# A nanobody on a plasmid stabilization protein: working through the interface

## The target and its site

The target is a plasmid stabilization protein from Saprospirales, possibly a single domain of the full protein.

Target sequence: MAGTYTVTVTPSAIADLQEALNYIAENQSLTSANSIQDEILNAIERLEKMPESHPPVRETHDVVGTKYRRIIAGNYRIIYQVDELRPEVFVIRILHVKRGPDFVRGALL

The binder is a nanobody, a single antibody domain that reaches its target mainly through three loops, CDR1, CDR2 and CDR3.

Starting binder sequence: QVQLVETGGGLVQPGGSLRLSCTASGFLFGFYALTWYRQAPGKQRELVAVIGLSGSKTNYTDSVRGRFTISRDNTKNMVYLQMNSLKPEDTAVYYCNVHGGDSWGQGTQVTVSS

Modelled complex:
Amino acid sequence: MAGTYTVTVTPSAIADLQEALNYIAENQSLTSANSIQDEILNAIERLEKMPESHPPVRETHDVVGTKYRRIIAGNYRIIYQVDELRPEVFVIRILHVKRGPDFVRGALL
Amino acid sequence: QVQLVETGGGLVQPGGSLRLSCTASGFLFGFYALTWYRQAPGKQRELVAVIGLSGSKTNYTDSVRGRFTISRDNTKNMVYLQMNSLKPEDTAVYYCNVHGGDSWGQGTQVTVSS
Repeated sequence: MAGTYTVTVTPSAIADLQEALNYIAENQSLTSANSIQDEILNAIERLEKMPESHPPVRETHDVVGTKYRRIIAGNYRIIYQVDELRPEVFVIRILHVKRGPDFVRGALL
Repeated sequence: QVQLVETGGGLVQPGGSLRLSCTASGFLFGFYALTWYRQAPGKQRELVAVIGLSGSKTNYTDSVRGRFTISRDNTKNMVYLQMNSLKPEDTAVYYCNVHGGDSWGQGTQVTVSS
């Protein structure tokens, strides 16, 4: 069902995003924070179409298969699930790409 | 968090039009799909329209399709419901919310009556 998914950003993903933006604003600049916010938003909007075309989260694949998928925006990994039946996409977490495997597994499992 | 205030309701004759506005406050407005709901006296709150993050994906309950139009302006943190060809059955308090949200404003009363 191409081009018809409703995208919901979950409370946990909103909290992740707020934490990232606050950190960037405090440690770099407000301009940098606004730039990454726009990049993340644009990436999330693309999930309205063909959300299953993006790779699964490698760190959890051996446990849950393709349950979690991800796209990249700047230095952030946007992790989401797809419900094909509704059809809906749920953005679960927004994590810095340098987070180690144990952190990623802990955030999702 | 996004906080939402509804305006634009009023009394209108059948066949008339109204435009509802919803003002959001919150720096992450663009990250939310937004929904208009309505609740008539003695009835359950029902979904009216949904708009996706970019504004390009919309959906409507069958009874309003073709008559109502949801839109958004992310630069102003606003969502709108243009209601045309109003019928007495459209009489209700109208609410806007983030899609799936559980926090409700006071709503805005729409009354369609001769």

Residues are numbered sequentially along each chain, not by an antibody scheme. The structures are computed models, and the binding labels come from scoring those modelled interfaces, not from measurement.

The site combines two surfaces. One is helical and largely greasy: I14, L17 and L21 with Q18 on one stretch, then I40, L41 and I44 with Q37, E45 and E48 on another. The other is made of strand and loop: T4, Y5, T6, V7, T8, V9 and E88. In the starting model, the binder's CDR1 residues L28, F31 and Y32 lie over the helices. In CDR2, L53 reaches V7 and I44, S54 meets E45, and K57 sits by T4, Y5 and T6.

Each round mutates the template, meaning the best design so far, and compares the variant with it.

## CDR1 and CDR2 across the helices

Round 1. The template is the starting design. L28, in CDR1, packs against the target's I14 and L17. K57, in CDR2, hydrogen-bonds to the backbone of T4 and also touches Y5 and T6. Is the double mutation L28F, K57N deleterious to binding of the target?

Result: No; it is predicted to be advantageous, by a large margin. F28 keeps I14 and L17 and adds Q18, L21 and Q37. N57 now hydrogen-bonds to the backbone of Y5 and packs on E48, while the unchanged F31 gains V9. The larger aromatic ring probably covers more of the greasy helix surface, but the two mutations arrive together, so neither can claim the gain. Both carry forward into the template.

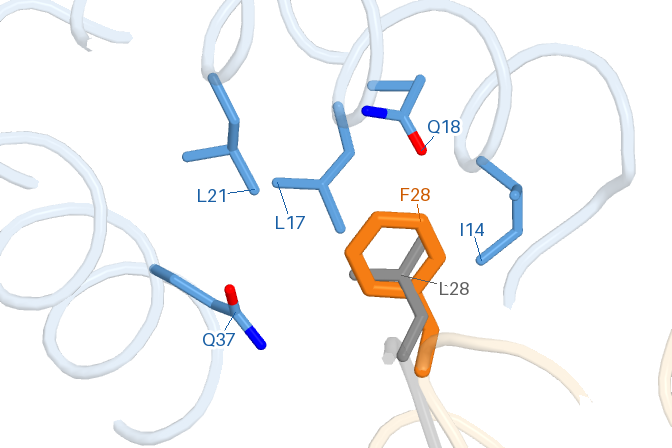
The L28F mutation, with the old side chain in gray, the new one in orange and target residues I14, L17, Q18, L21 and Q37 in blue. Only one of the repeated predictions is pictured each time, with dashes for its possible hydrogen bonds; only those that persist from model to model count as bonds in the text.

Round 2. N57 hydrogen-bonds to the backbone of the target's Y5 and packs on E48. Evaluate N57S: better binder, worse binder, or equivalent?

Result: Worse binder, according to the prediction. S57 makes only slight contact with T4 and E48, and the neighbouring S54 loses a hydrogen bond to E48. Serine is also polar, but it is shorter, so it likely falls short of what asparagine reaches. The template keeps N57.

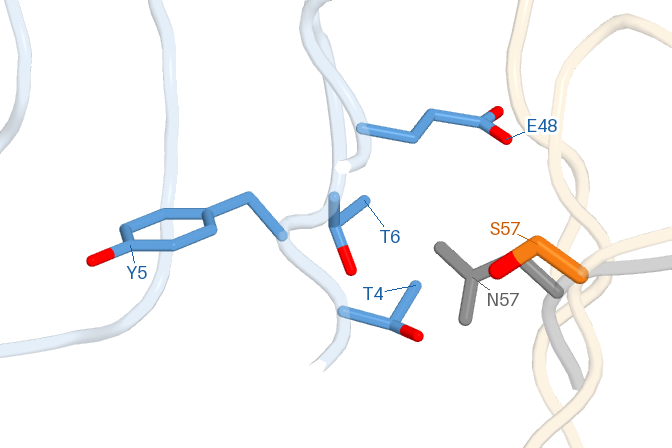
The N57S mutation beside target residues T4, Y5, T6 and E48.

Round 3. L53, in CDR2, packs on the target's V7, I44 and E45, and its backbone hydrogen-bonds to E48. Its neighbour G52 only grazes E48. Is the pair G52D, L53F expected to increase the affinity of the binder for the target?

Result: No; a large decrease is expected. The model does not place either new side chain reliably, so there are no new contacts to interpret. D52 would bring negative charge close to the acidic E45 and E48, which may contribute, but the pair cannot be separated. The template is unchanged.

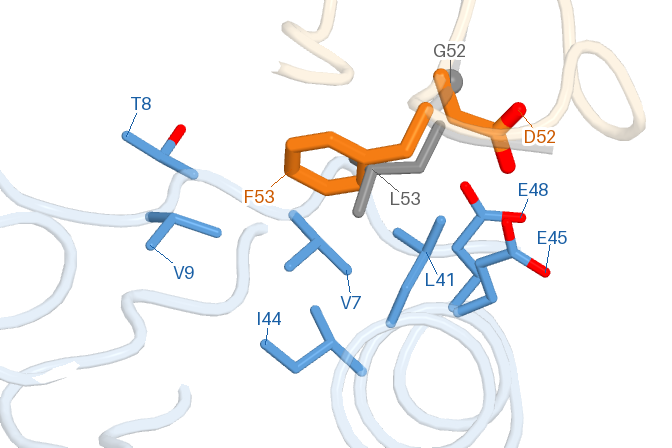
The L53F and G52D mutations laid onto the earlier design's pose, with target residues V7, T8, V9, L41, I44, E45 and E48.

Round 4. G55, also in CDR2, has no lasting contact with the target. Nearby, S54 packs on the target's E45. Could G55A cost the binder some of its grip on the target?

Result: No, the grip is predicted to tighten, by a clear margin. A55 itself still touches nothing steadily. The changes appear next door: the backbone of S54 and the side chain of N57 each gain a hydrogen bond to E48, while S54 gives up its packing on E45. Alanine is generally less flexible than glycine, so the loop may be better held for these contacts. A55 joins F28 and N57 in the template.

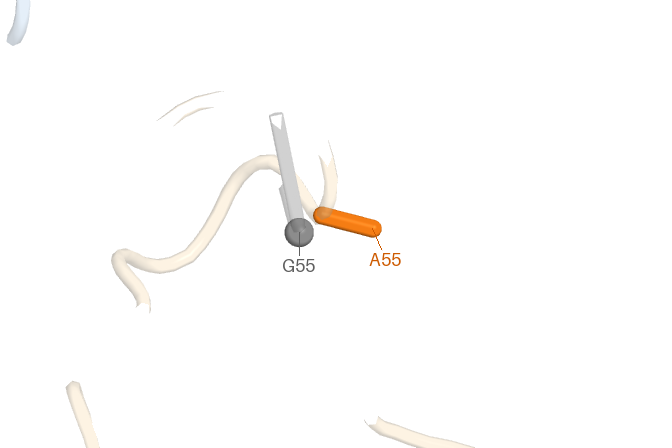
The G55A mutation, with no target residue close enough to be drawn.

Round 5. In the updated template, L53 packs on the target's I44 and E45, and its backbone hydrogen-bonds to E48. I need a binder at least as good as the template. Does the L53N variant clear that bar?

Result: No, it is predicted to fall far short. N53 has no dependable position in the model, so the lost contacts cannot be traced one by one. A likely factor is polarity: asparagine is a poor substitute for leucine beside the greasy I44. L53 stays.

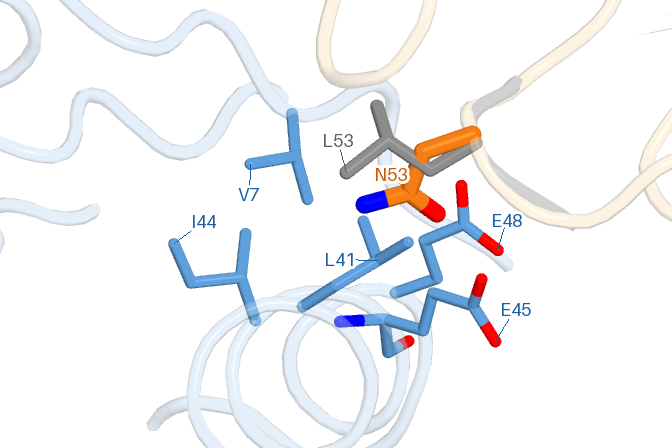
The L53N mutation laid onto the earlier design's pose, with target residues V7, L41, I44, E45 and E48.

## CDR3 and the centre of CDR1

Round 6. G30, in CDR1, lightly brushes the target's L41, and G100, in CDR3, has no steady contact. Would you expect G30R, G100N to destabilise the binder–target complex?

Result: No, predicted stability stays about the same. This is despite new contacts: R30 forms a salt bridge with the target's D38 and packs on L41, and N100 hydrogen-bonds to T8 and E88. The contacts alone don't explain why these additions bring no predicted gain. The mutations are not adopted, and both glycines remain.

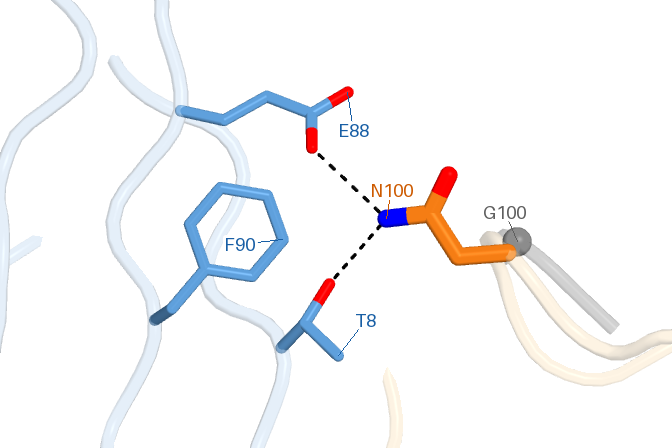
The G100N mutation near target residues T8, E88 and F90.

Round 7. F31, in CDR1, packs on five target residues: L17, Q37, I40, L41 and I44. A33, also in CDR1, only skims T6 and V7. Is the pair F31L, A33M deleterious to binding of the target?

Result: Yes, strongly deleterious by prediction. Neither L31 nor M33 settles into a trustworthy position. Leucine lacks the aromatic ring of phenylalanine and may fill the space between the helices less well, though M33 could share the blame. The template keeps F31 and A33.

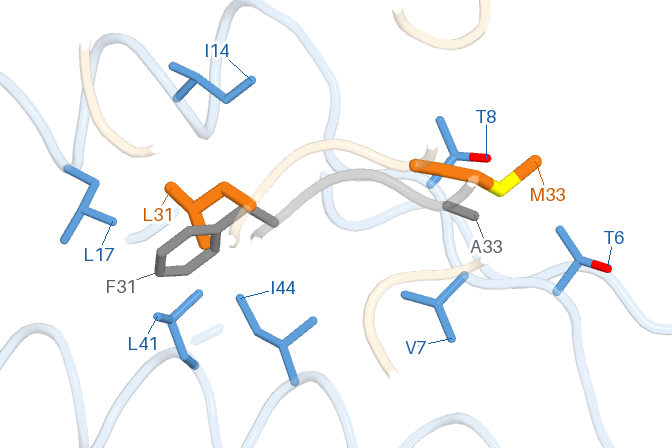
The F31L and A33M mutations with target residues T6, V7, T8, I14, L17, L41 and I44.

Round 8. Y32, next along CDR1, packs on the target's I14. Evaluate Y32V: better binder, worse binder, or equivalent?

Result: Worse binder, as modelled. V32 has no steady contact with the target, so the packing on I14 is gone. Valine is greasy but much smaller than tyrosine, and probably cannot cover the same surface. Y32 remains.

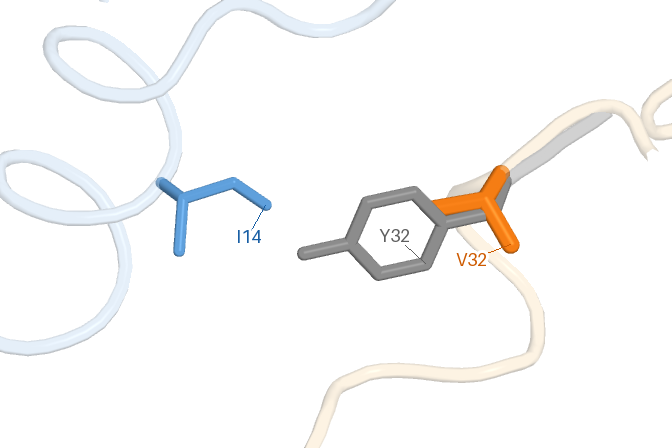
The Y32V mutation beside target residue I14.

## The strand side, and back to the helices

Round 9. N57 packs on the target's T4 and E48, and hydrogen-bonds to E48 and to the backbone of Y5. In CDR3, H99 packs on T6 and hydrogen-bonds to E88. Is the pair N57M, H99N expected to increase the affinity of the binder for the target?

Result: No; a large decrease is expected. M57 packs on T6 and E48 but makes neither hydrogen bond, and N99 has only faint contact with T6 and T8. Methionine lacks the amide group of asparagine, which probably accounts for the bonds lost at 57. How the overall loss divides between the two positions is unknown. Neither mutation is kept.

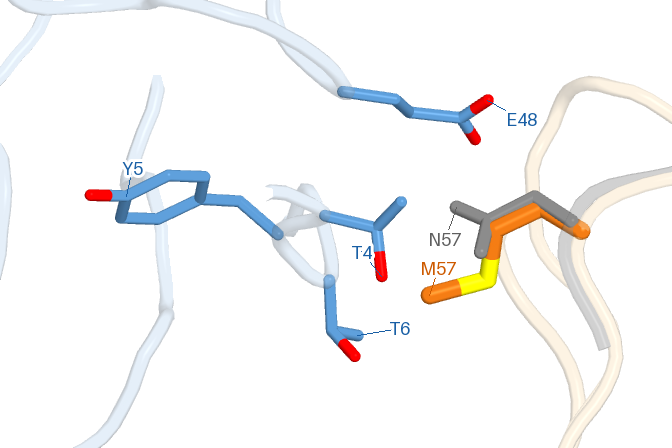
The N57M mutation with target residues T4, Y5, T6 and E48.

Round 10. F28 packs on the target's I14, L17, Q18, L21 and Q37. S54 hydrogen-bonds to E48 through both its backbone and its side chain. Could F28Y, S54H cost the binder some of its grip on the target?

Result: Yes, the grip is predicted to loosen greatly. Y28 retains only a weak touch on Q37, and H54 only weak touches on E45 and E48. Tyrosine keeps the ring but adds a polar hydroxyl, which may suit this greasy patch poorly. The round cannot say which mutation does more harm. The template holds.

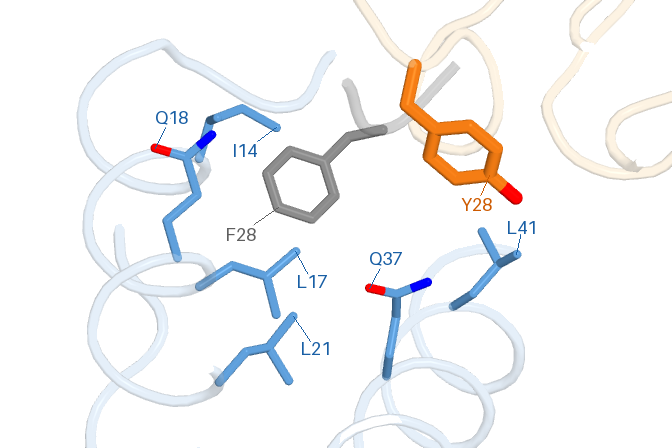
The F28Y mutation with target residues I14, L17, Q18, L21, Q37 and L41.

Round 11. F31 packs on the target's L17, Q37, I40, L41 and I44, and Y32 packs on I14. I need a binder at least as good as the template. Does the F31M, Y32V variant clear that bar?

Result: No, it is predicted to fall far short. M31 still packs on L17, I40 and L41 but loses Q37 and I44. V32 again has no steady contact, and S54 gains packing on E45. Y32V alone costs less than this pair, which suggests that F31M adds to the damage: methionine is greasy, but it is not aromatic. F31 and Y32 both stay.

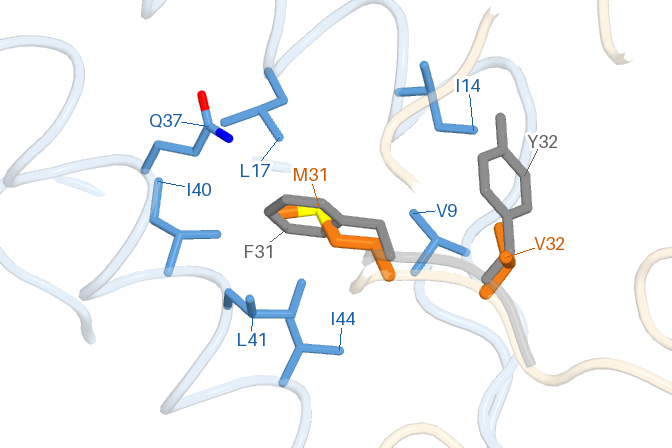
The F31M and Y32V mutations with target residues V9, I14, L17, Q37, I40, L41 and I44.

Round 12. F28 still covers the target's I14, L17, Q18, L21 and Q37. Would you expect F28Q to destabilise the binder–target complex?

Result: Yes, the complex is likely destabilised, and heavily. Q28 hydrogen-bonds to Q18, but the packing on the other four residues disappears. This is a single mutation, so the predicted loss belongs to position 28. One polar contact apparently does not repay the loss of greasy coverage. F28 remains.

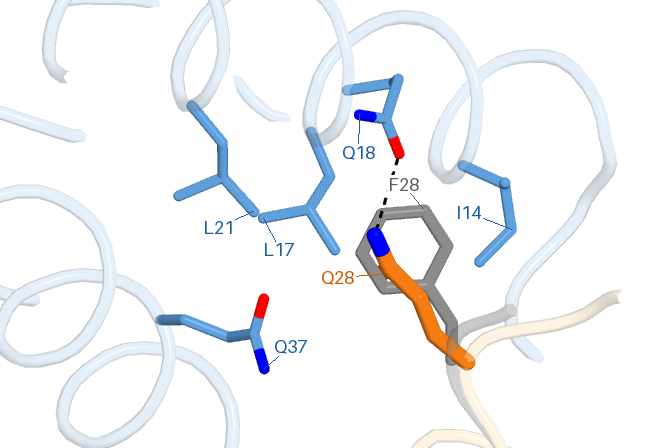
The F28Q mutation with target residues I14, L17, Q18, L21 and Q37.

## CDR3 against the strands, with CDR1 and CDR2 alongside

Round 13. H99 packs on the target's T6 and hydrogen-bonds to E88, while G52 just reaches E48. Is the pair G52A, H99T deleterious to binding of the target?

Result: Yes, strongly deleterious by prediction. A52 meets E48 as lightly as G52 did, whereas T99 has no steady contact at all. The visible loss is therefore at 99, where the smaller threonine may not reach, although an effect from G52A cannot be excluded. The template is unaltered.

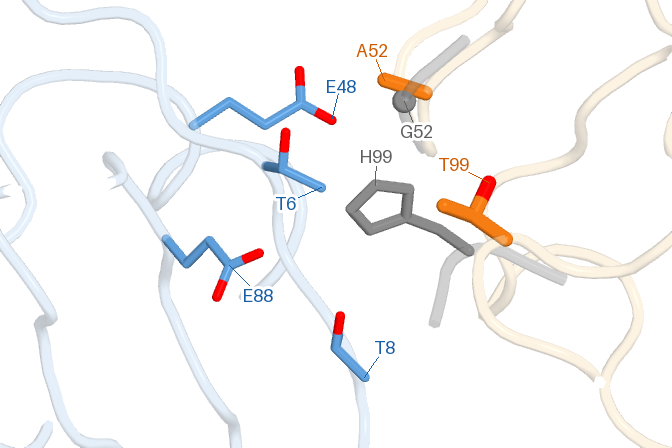
The H99T and G52A mutations with target residues T6, T8, E48 and E88.

Round 14. H99 has the same two partners, T6 and E88. Evaluate H99F: better binder, worse binder, or equivalent?

Result: Worse binder by a wide margin, the model predicts. F99 packs on both T6 and E88, so contact survives, but the hydrogen bond to E88 does not. Phenylalanine matches histidine in being aromatic but has no polar group in its side chain, and that is the likely weakness next to an acidic residue. H99 stays.

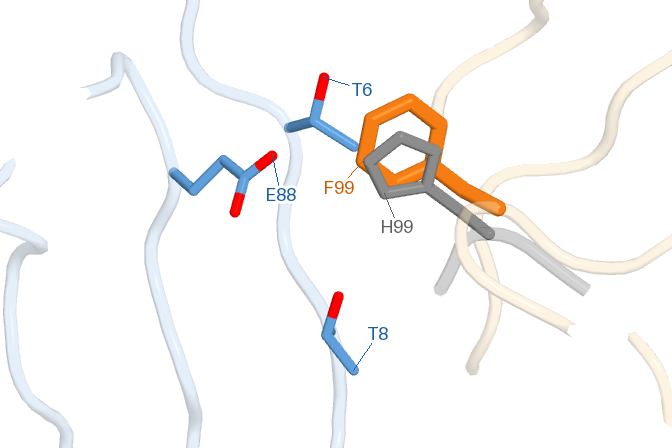
The H99F mutation with target residues T6, T8 and E88.

Round 15. F28 packs on the target's I14, L17, Q18, L21 and Q37, and S54 holds E48 by backbone and side-chain hydrogen bonds. Is the pair F28V, S54Y expected to increase the affinity of the binder for the target?

Result: No; a large decrease is expected. The positions of V28 and Y54 are both too uncertain to read contacts from. Valine is far smaller than phenylalanine and may leave the helix patch underfilled, but the share due to S54Y is unknown. Neither mutation is taken up.

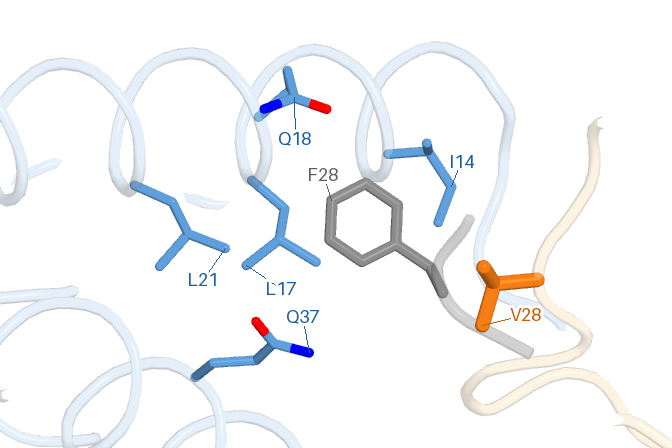
The F28V mutation laid onto the earlier design's pose, with target residues I14, L17, Q18, L21 and Q37.

Round 16. G30 grazes the target's L41, and F31 packs on L17, Q37, I40, L41 and I44. Could G30T, F31L cost the binder some of its grip on the target?

Result: Yes, the grip is predicted to loosen severely. T30 and L31 both pack on L41, and S54 gains E45, but L31 loses the other four partners of F31. The smaller, non-aromatic leucine probably cannot span them, though G30T might also play a part. The template retains G30 and F31.

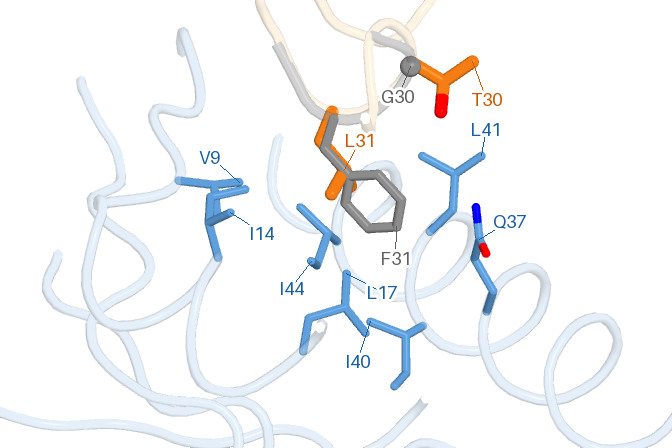
The F31L and G30T mutations with target residues V9, I14, L17, Q37, I40, L41 and I44.

Round 17. L53 packs on the target's I44 and E45, with its backbone hydrogen-bonded to E48. I need a binder at least as good as the template. Does the L53Y variant clear that bar?

Result: No, it is predicted to fall far short. Y53 has no reliable placement, so the contacts cannot show why. Tyrosine is bulkier than leucine and carries a polar hydroxyl; either feature may be unwelcome here. L53 is kept.

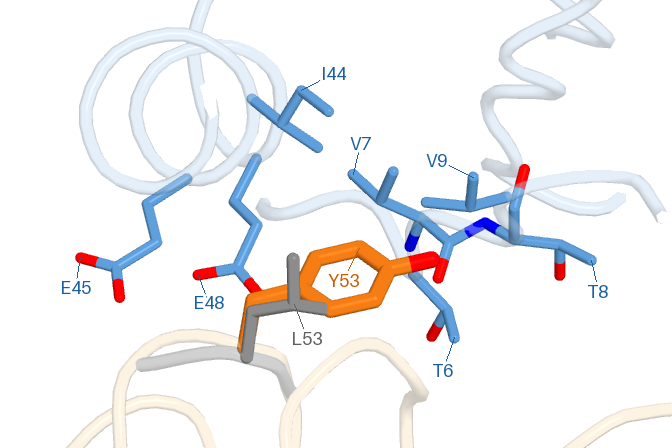
The L53Y mutation laid onto the earlier design's pose, with target residues T6, V7, T8, V9, I44, E45 and E48.

## The whole interface

The best design overall is the starting nanobody with L28F, K57N and G55A, and it is predicted to bind far better than the start.

Final binder sequence: QVQLVETGGGLVQPGGSLRLSCTASGFFFGFYALTWYRQAPGKQRELVAVIGLSASNTNYTDSVRGRFTISRDNTKNMVYLQMNSLKPEDTAVYYCNVHGGDSWGQGTQVTVSS

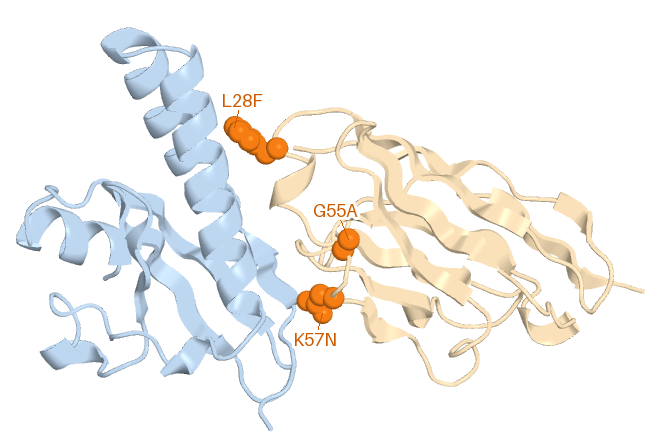
The whole final complex, with the target in pale blue, the binder in pale orange and the side chains that differ from the start shown as orange spheres.

## What this target wants from a binder

The predictions favor a greasy, aromatic CDR1 over the target's helices. Position 28 wants phenylalanine: glutamine alone costs a great deal, and tyrosine and valine each appear in pairs that fail. Position 31 also favors phenylalanine, since leucine and methionine occur only in much weaker variants, though always with a partner mutation. Position 32 favors tyrosine, whose loss to valine removes the contact with I14.

In CDR2, position 53 favors leucine. Asparagine and tyrosine fail there on their own, and phenylalanine fails alongside G52D, so neither a polar replacement nor a larger ring looks promising. Position 57 favors asparagine, which can hydrogen-bond to E48 and the backbone of Y5; serine is worse, and methionine fails in a pair. Serine at 54 makes hydrogen bonds to E48, but its replacements are tested only together with changes at 28, so its own weight is uncertain. Alanine at 55 helps without touching the target.

In CDR3, position 99 favors histidine, which combines packing on T6 with a hydrogen bond to E88. Phenylalanine keeps the packing and still fails, so greasy contact alone seems insufficient there.

What to avoid, then, is trading greasy cover over the helices for a lone polar contact, or giving up the hydrogen bonds to E48 and E88. Extra contacts are no guarantee either: the added salt bridge and hydrogen bonds from positions 30 and 100 leave predicted binding about where it was.